# Minibinder design against Paenibacillus aminoglycoside phosphotransferase

Target, aminoglycoside phosphotransferase from Paenibacillus: MSFGEKDAVPFEFLELVGDDVASLIWMNTAKTYYIQGKSGVNKYLKIQVAGHAESLERQAQRLLWLYNKLPVPEVIDFGVIGNYEYLLTLELPGVEASNKQFASNTEEMVSILAQGLRRIHEVSIEDCPFDYSFEQLMSTIHYKLSRGIKFDPAELHRRFGEDNVEKLLLEVNNYARELKEDLVFTHGDYSLPNIIIADDSISGFIDLGNCGIADRYYDLAVAEKSIVRNFGEQWVKLFFSSYGVSEIDYAKIRFYQVVEHLVWA

Starting binder: SLEALLRRMLATAIAMSKTGAPEDLPMIADLIRQIEALLRDLARYGGVDPNTLVRTATNYMEAQRVYEAHQAERAARQ

Computed backbone of the complex, before any changes:
Amino acid sequence: MSFGEKDAVPFEFLELVGDDVASLIWMNTAKTYYIQGKSGVNKYLKIQVAGHAESLERQAQRLLWLYNKLPVPEVIDFGVIGNYEYLLTLELPGVEASNKQFASNTEEMVSILAQGLRRIHEVSIEDCPFDYSFEQLMSTIHYKLSRGIKFDPAELHRRFGEDNVEKLLLEVNNYARELKEDLVFTHGDYSLPNIIIADDSISGFIDLGNCGIADRYYDLAVAEKSIVRNFGEQWVKLFFSSYGVSEIDYAKIRFYQVVEHLVWA
Amino acid sequence: SLEALLRRMLATAIAMSKTGAPEDLPMIADLIRQIEALLRDLARYGGVDPNTLVRTATNYMEAQRVYEAHQAERAARQ
């Protein structure tokens, strides 16, 4: 019903789209249009009212920083028109890794995905301006708590076996006292829908708005969840060994899974 | 391509310099110099410093926000 509602591209953006066919495909704080060109060159146009914390400016900054480092969507255009920010990117060739067509190739896919994450984590952080270290993640959690943000006890119980957020926070703080951060460049949401596959290899990575410097387990914890969801628990060991971790630190996985939930829930 | 993006940014900044409020013109002129420097680096080295590119992109967005706000004020006062 809402997905079948066809919102036209706003008047301010008609020149940018030209004669191409535009379809609204996603709507949250931003509207995302799929733009189909005559020559088969397809694009994504995101439009958002300015002022949101998860701005299109930050997405553009990250894509531009990564342009010669990782296969990411090419930024065709970005800017401000009136009260709107916008971002126009080229579609990556291929299909997201969570597509069912890859179900018959699970062992190969798990290896490809693990090697893709290793590639991301090998990007140099020396001059990287995007900070998601544990200190920054905890600052976000403390801010949410100070604002009275509530966490669903049923969801906490389902995911972590504990329905009391204060006990989970105690667990996090106890682990953190001896945390040794292994900082790398992280994707920030390394899940199968954000990895594009073409010709039995990674074509590129999308949804990089939260990429930056964090412990490698921040990504490994998200990836573990995505592997379990899409392929099953039996594939986690192969994923980690293919990534280059022979002994899985499940305490650290749980730690970052709790932290990730509290930051984003 | 990155060159095509930078040339679009340059064209936008030049257009703003022609119709911008007088108080914004120094900022817009500085932005034009930044984009031109990136185009020169791209031509000479085949690439640009990523942090300089991000800073220029940030300044580009800020310049557009300031420009759009002043144009809205001008329209409202007519």
């Amino acid at each position: 019903m809402s997905f079948g509602e066809k919102d036209a591209v706003p008047f301010e953006f008609l020149e940018l789209v030209g004669d191409d066919v535009a379809s609204l495909i996603w709507m949250n704080t931003a509207k995302t249009y799929y733009i189909q060109g005559k020559s088969g060159v397809n694009k994504y146009l995101k439009i958002q009212v300015a002022g949101h914390a998860e701005s299109l400016e930050r997405q553009a900054q990250r894509l531009l920083w990564l342009y010669n480092k990782l296969p990411v969507p090419e930024v065709i255009d970005f800017g401000v028109i009136g009260n709107y920010e916008y971002l126009l990117t080229l579609e990556l060739p291929g299909v997201e890794a969570s597509n069912k067509q890859f179900a018959s190739n699970t062992e190969e896919m798990v290896s490809i995905l693990a090697q893709g994450l290793r590639r991301i984590h090998e990007v140099s952080i020396e001059d990287c301006p995007f900070d998601y270290s544990f200190e920054q993640l905890m600052s976000t959690i403390h801010y949410k708590l100070s604002r009275g943000i509530k966490f669903d006890p049923a969801e906490l119980h389902r995911r972590f076996g504990e329905d009391n957020v204060e006990k989970l926070l105690l667990e996090v703080n106890n682990y953190a006292r001896e945390l040794k951060e292994d900082l790398v460049f992280t994707h920030g949401d390394y899940s199968l829908p954000n990895i594009i596959i073409a010709d039995d290899s990674i074509s590129g990575f999308i949804d990089l708005g939260n990429c930056g410097i964090a412990d490698r387990y921040y990504d490994l914890a998200v990836a573990e969840k995505s592997i379990v969801r899409n392929f099953g628990e039996q594939w986690v060991k192969l994923f980690f060994s293919s990534y280059g971790v022979s002994e899985i630190d499940y305490a650290k996985i749980r730690f970052y899974q709790v932290v990730e939930h509290l930051v984003w829930a | 391509s990155l060159e095509a993006l930078l040339r679009r940014m340059l064209a936008t900044a030049i257009a703003m310099s022609k119709t911008g409020a007088p108080e914004d013109l120094p900022m817009i002129a500085d932005l034009i110099r930044q984009i031109e420097a990136l185009l020169r680096d791209l031509a000479r080295y085949g690439g640009v410093d990523p942090n300089t590119l991000v800073r220029t992109a940030t300044n580009y967005m800020e310049a557009q926000r300031v420009y759009e706000a002043h144009q809205a004020e001008r329209a409202a006062r007519q």

All structures and binding effects described here were predicted by computation, not observed in experiments.

## 1. P50D

Binder P50, in helix 3, rested against target W65. With the parent (the best design so far) as the baseline, P50D lowered predicted affinity, and the change was dropped. The variant could not be placed reliably on the target. A charged aspartate was probably a poor substitute for proline's nonpolar ring beside tryptophan.

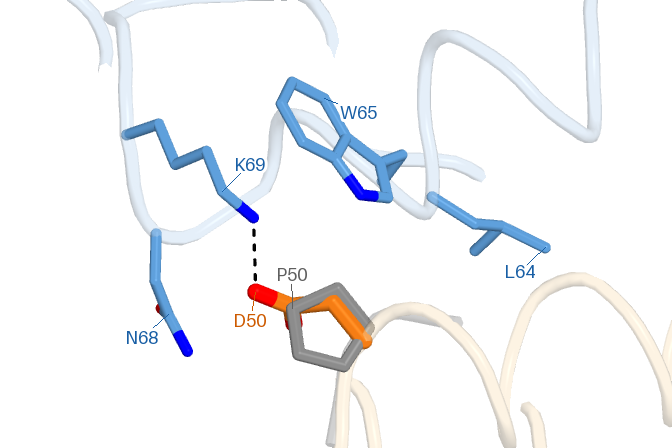
P50D near target L64, W65, N68 and K69, with the old side chain gray, the new one orange and target residues blue. The close-ups each come from a single predicted structure, whose polar contacts are dashed; only those that persist from model to model count as bonds in the text.

## 2. T12R

Binder T12, in helix 1, had no consistent contact with the target. For the T12R variant, predicted affinity improved, and it became the parent. The arginine formed a salt bridge with target D77 and a hydrogen bond to Y86. Its long, positive side chain apparently reached partners that threonine could not.

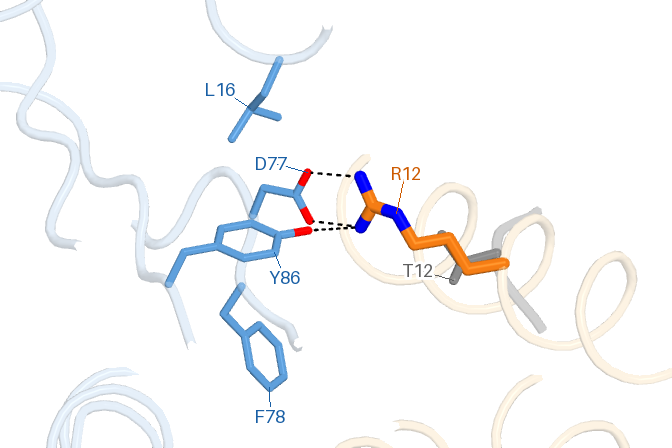
T12R with target L16, D77, F78 and Y86.

## 3. S1Y

S1, at the binder's N-terminus, made a backbone hydrogen bond to target E74. Modelled binding after S1Y was far worse than the parent's, so serine stayed. No dependable bound structure emerged. Tyrosine's bulk may have been hard to accommodate, though a backbone contact alone does not explain so large a loss.

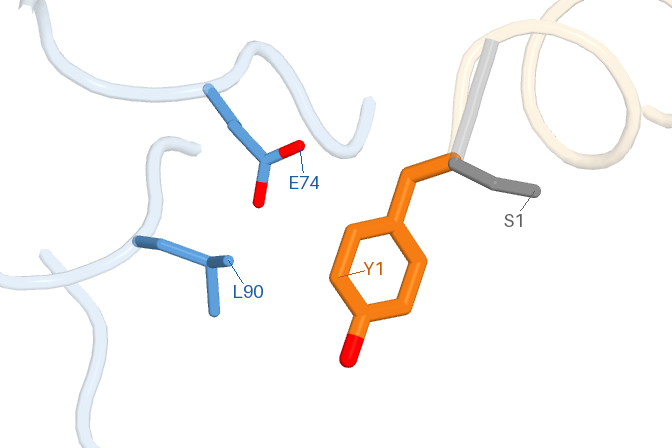
S1Y with target E74 and L90.

## 4. L53V

Binder L53, in helix 3, lay against L64 and Y67 on a target helix. In predicted binding, the L53V variant was essentially unchanged, and it was not adopted. The shorter valine kept the L64 contact but no longer reached Y67, suggesting that this residue's contact with Y67 was dispensable.

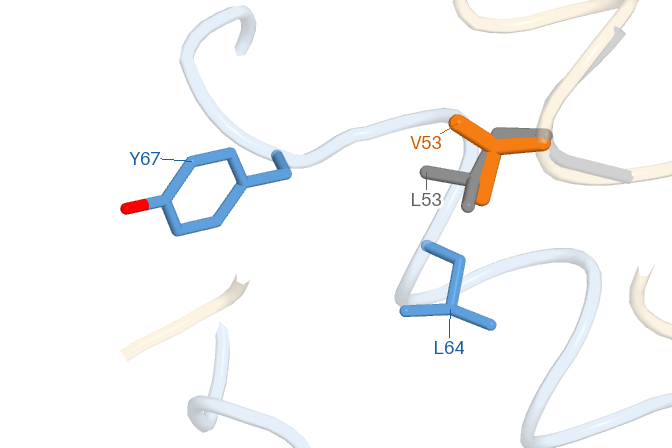
L53V with target L64 and Y67.

## 5. E23Q

Binder E23 sat in helix 2, without a lasting target contact. The computed effect of E23Q on binding was strongly favorable, and the change was carried forward alongside R12. Glutamine made no lasting contact either, so the contacts do not explain the gain. Removing a negative charge may have eased long-range repulsion from the target's acidic residues or helped the binder's own fold.

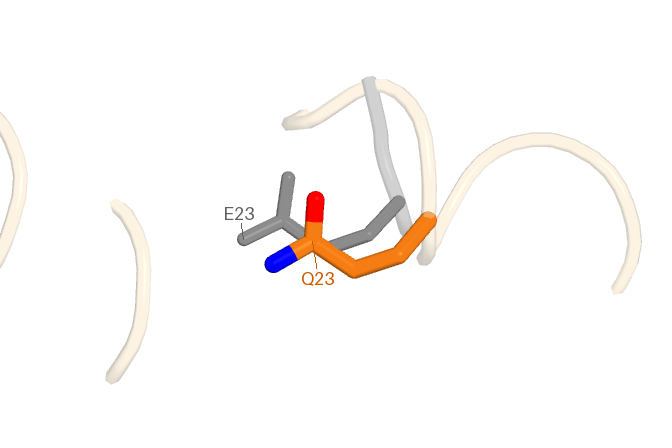
E23Q, with no target residue close enough to be drawn.

## 6. N51Y

Binder N51, in helix 3, hydrogen-bonded to target W65 and the backbone of D127. Once N51Y was in the sequence, predicted affinity was lower, and the parent was retained. Tyrosine leaned against target P129 but lost the hydrogen bonds. The new packing probably did not make up for the fit of asparagine's compact amide.

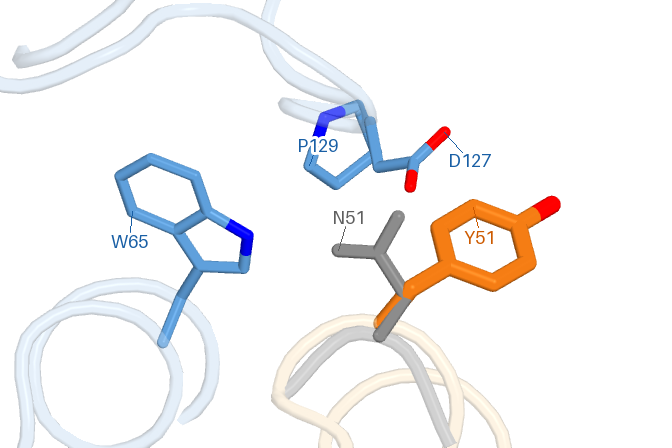
N51Y with target W65, D127 and P129.

## 7. R12Y

Binder R12 paired with target D77 and hydrogen-bonded to Y86. Relative to the parent, R12Y sharply lowered predicted affinity and was discarded. Tyrosine lost these interactions and only grazed target V80. A large side chain was apparently not enough without arginine's charge and flexible reach.

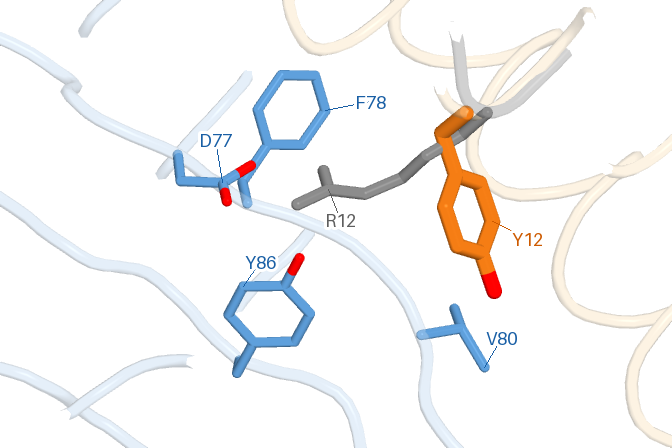
R12Y with target D77, F78, V80 and Y86.

## 8. A57P

Binder A57, within helix 3, sat against target F78. For the A57P variant, computed affinity declined steeply, so alanine was kept. The binding arrangement became uncertain. Proline lacks the backbone NH needed for helical hydrogen bonding, and it probably distorted the helix carrying most of the interface.

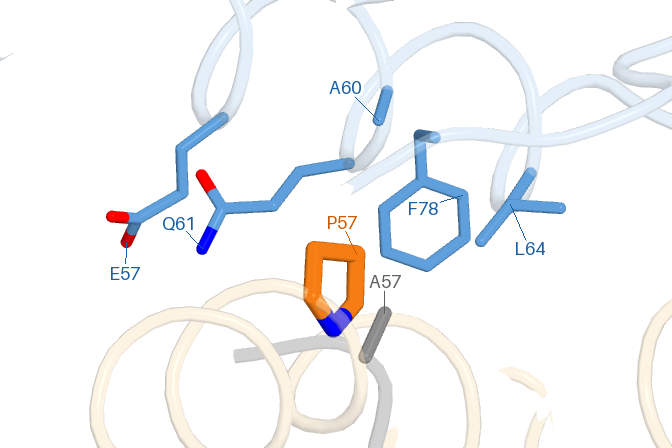
A57P with target E57, A60, Q61, L64 and F78.

## 9. R12T

R12T restored the binder's original threonine in place of the arginine that engaged target D77 and Y86. Predicted binding was far worse than the parent's, and R12 stayed. The variant had no reliable placement, probably because threonine could not bridge to D77. This design differed from the start only by E23Q, so the benefit of Q23 may have depended on R12.

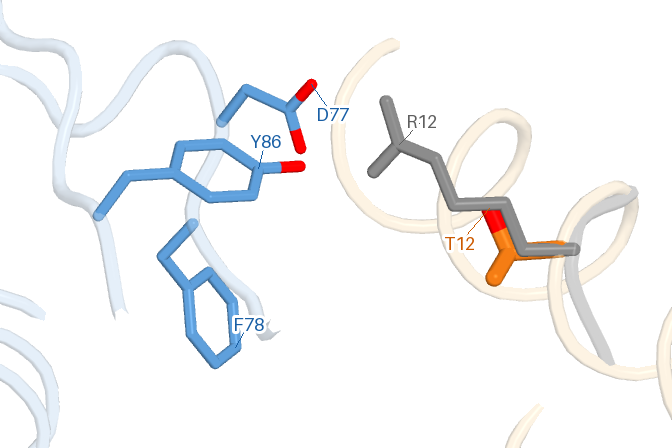
R12T with target D77, F78 and Y86.

## 10. Q64E

Binder Q64, in helix 3, lay across target G79 and V80 and hydrogen-bonded to the V80 backbone. In modelled binding, the Q64E variant was severely impaired, and it was set aside. Glutamate kept those local contacts, but binder R12 lost its links to target D77 and Y86, and binder M61 lost contact with target V80. The added negative charge may have drawn R12 away or shifted the binder on this acidic surface.

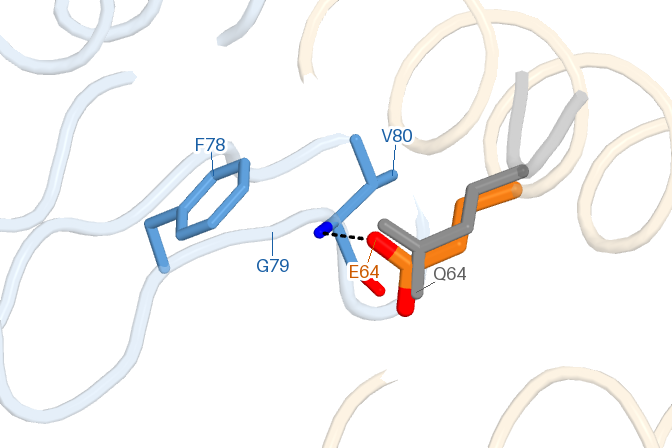
Q64E with target F78, G79 and V80.

## 11. Y60P

Binder Y60, also in helix 3, made contact with target F78. The predicted effect of Y60P on binding was strongly unfavorable, and the parent stood. The complex could not be modelled with certainty. The change removed an aromatic partner for F78 and put proline inside a helix, and either could account for the loss.

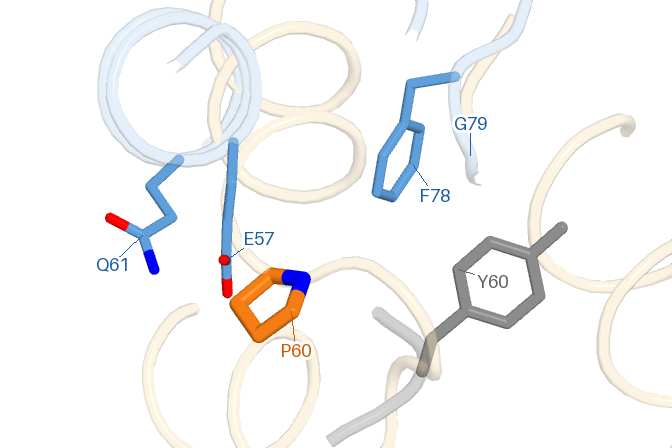
Y60P laid onto the earlier design's pose, with target E57, Q61, F78 and G79.

## 12. G47R

Binder G47, in the loop before helix 3, had no regular target contact. With G47R in the sequence, predicted affinity was higher, and the change joined R12 and Q23 in the parent. The arginine only brushed target N68, which hardly explains the gain. As with E23Q, a less negative binder may have suited the target better.

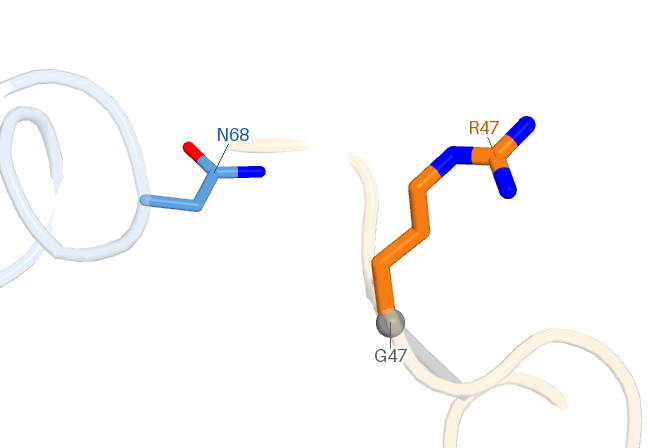
G47R with target N68.

## 13. V48L

Binder V48, in the same loop, made only glancing contact with target N68. Measured against the parent in the model, V48L kept predicted affinity near baseline and was not taken forward. L48 made a backbone hydrogen bond to target Y67. Such a bond may have added little at an exposed edge, where water competes for it.

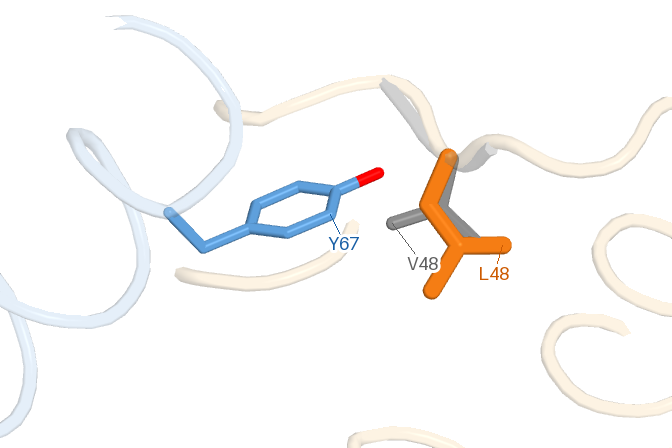
V48L with target Y67.

## 14. A57L

Binder A57 touched only F78 on the target. For the A57L variant, computed affinity held about steady, and alanine remained. Leucine contacted target E57, A60, Q61, L64 and F78, while binder L5 gained contact with target L64. The extra packing may have been offset by crowding or by covering polar groups. This tolerance suggested that proline's earlier cost came from its backbone rather than its size.

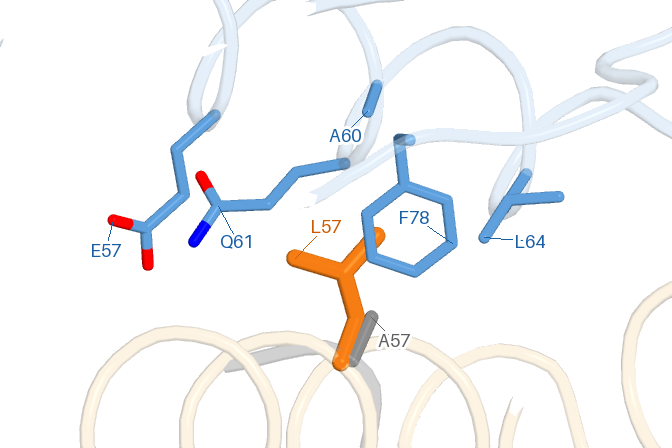
A57L with target E57, A60, Q61, L64 and F78.

## 15. R8S

Binder R8, in helix 1, lay along target I76 and hydrogen-bonded to its backbone. Expected binding after R8S was on par with the parent's, which was kept. Serine gave up the I76 interactions and just skimmed target D77, while binder L5 lost its D77 contact. These contacts apparently mattered much less than those of R12.

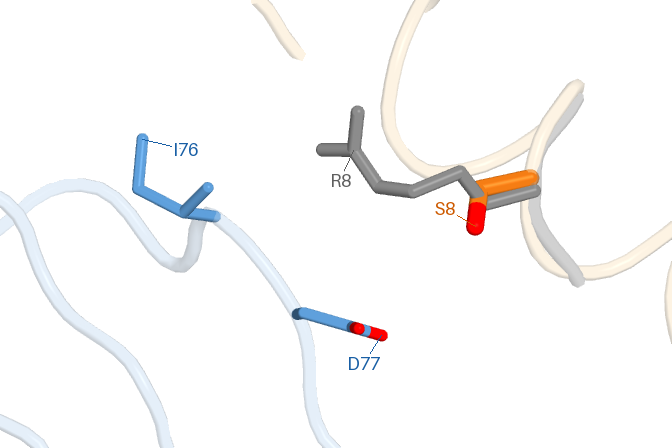
R8S with target I76 and D77.

## The best design

The best design carried T12R, E23Q and G47R. It was predicted to bind far better than the start, with a confidently modelled interface.

Final binder: SLEALLRRMLARAIAMSKTGAPQDLPMIADLIRQIEALLRDLARYGRVDPNTLVRTATNYMEAQRVYEAHQAERAARQ

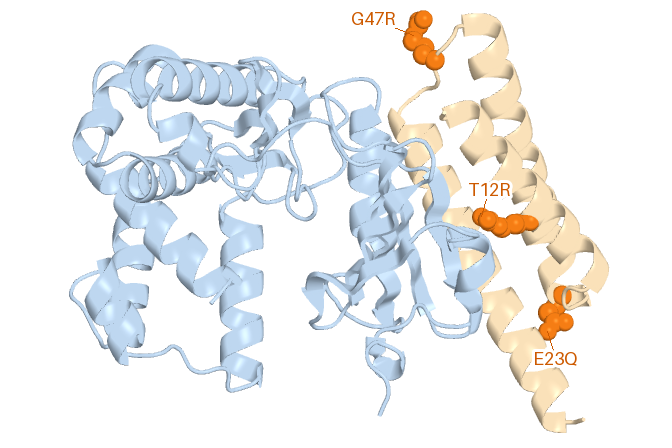
The whole final complex, with the target pale blue, the binder pale orange and the side chains that differ from the start as orange spheres.

## What the predictions favor

The modelled interface centered on target F78, surrounded by binder L5, M9, A57, Y60 and M61. Binder P50, L53 and V54 covered the target helix around L64 and W65. Further along helix 3, binder R65 paired with target E57, and binder E68 hydrogen-bonded to the target G82 backbone. Many of these positions were never varied.

The predictions favored arginine at binder position 12 to reach target D77 and Y86, and neutral amides at 51 and 64 to hydrogen-bond with the target. They also favored a small residue at 1 and proline over aspartate at 50. Glutamine at 23 and arginine at 47 helped with little or no direct contact, possibly through overall charge. Valine at 53, leucine at 48 or 57 and serine at 8 were each tolerated without gain.

The changes to avoid, according to the predictions, were negative charge at binder positions 50 and 64, proline at 57 and 60 within helix 3, tyrosine at 1 and 51, and giving up R12.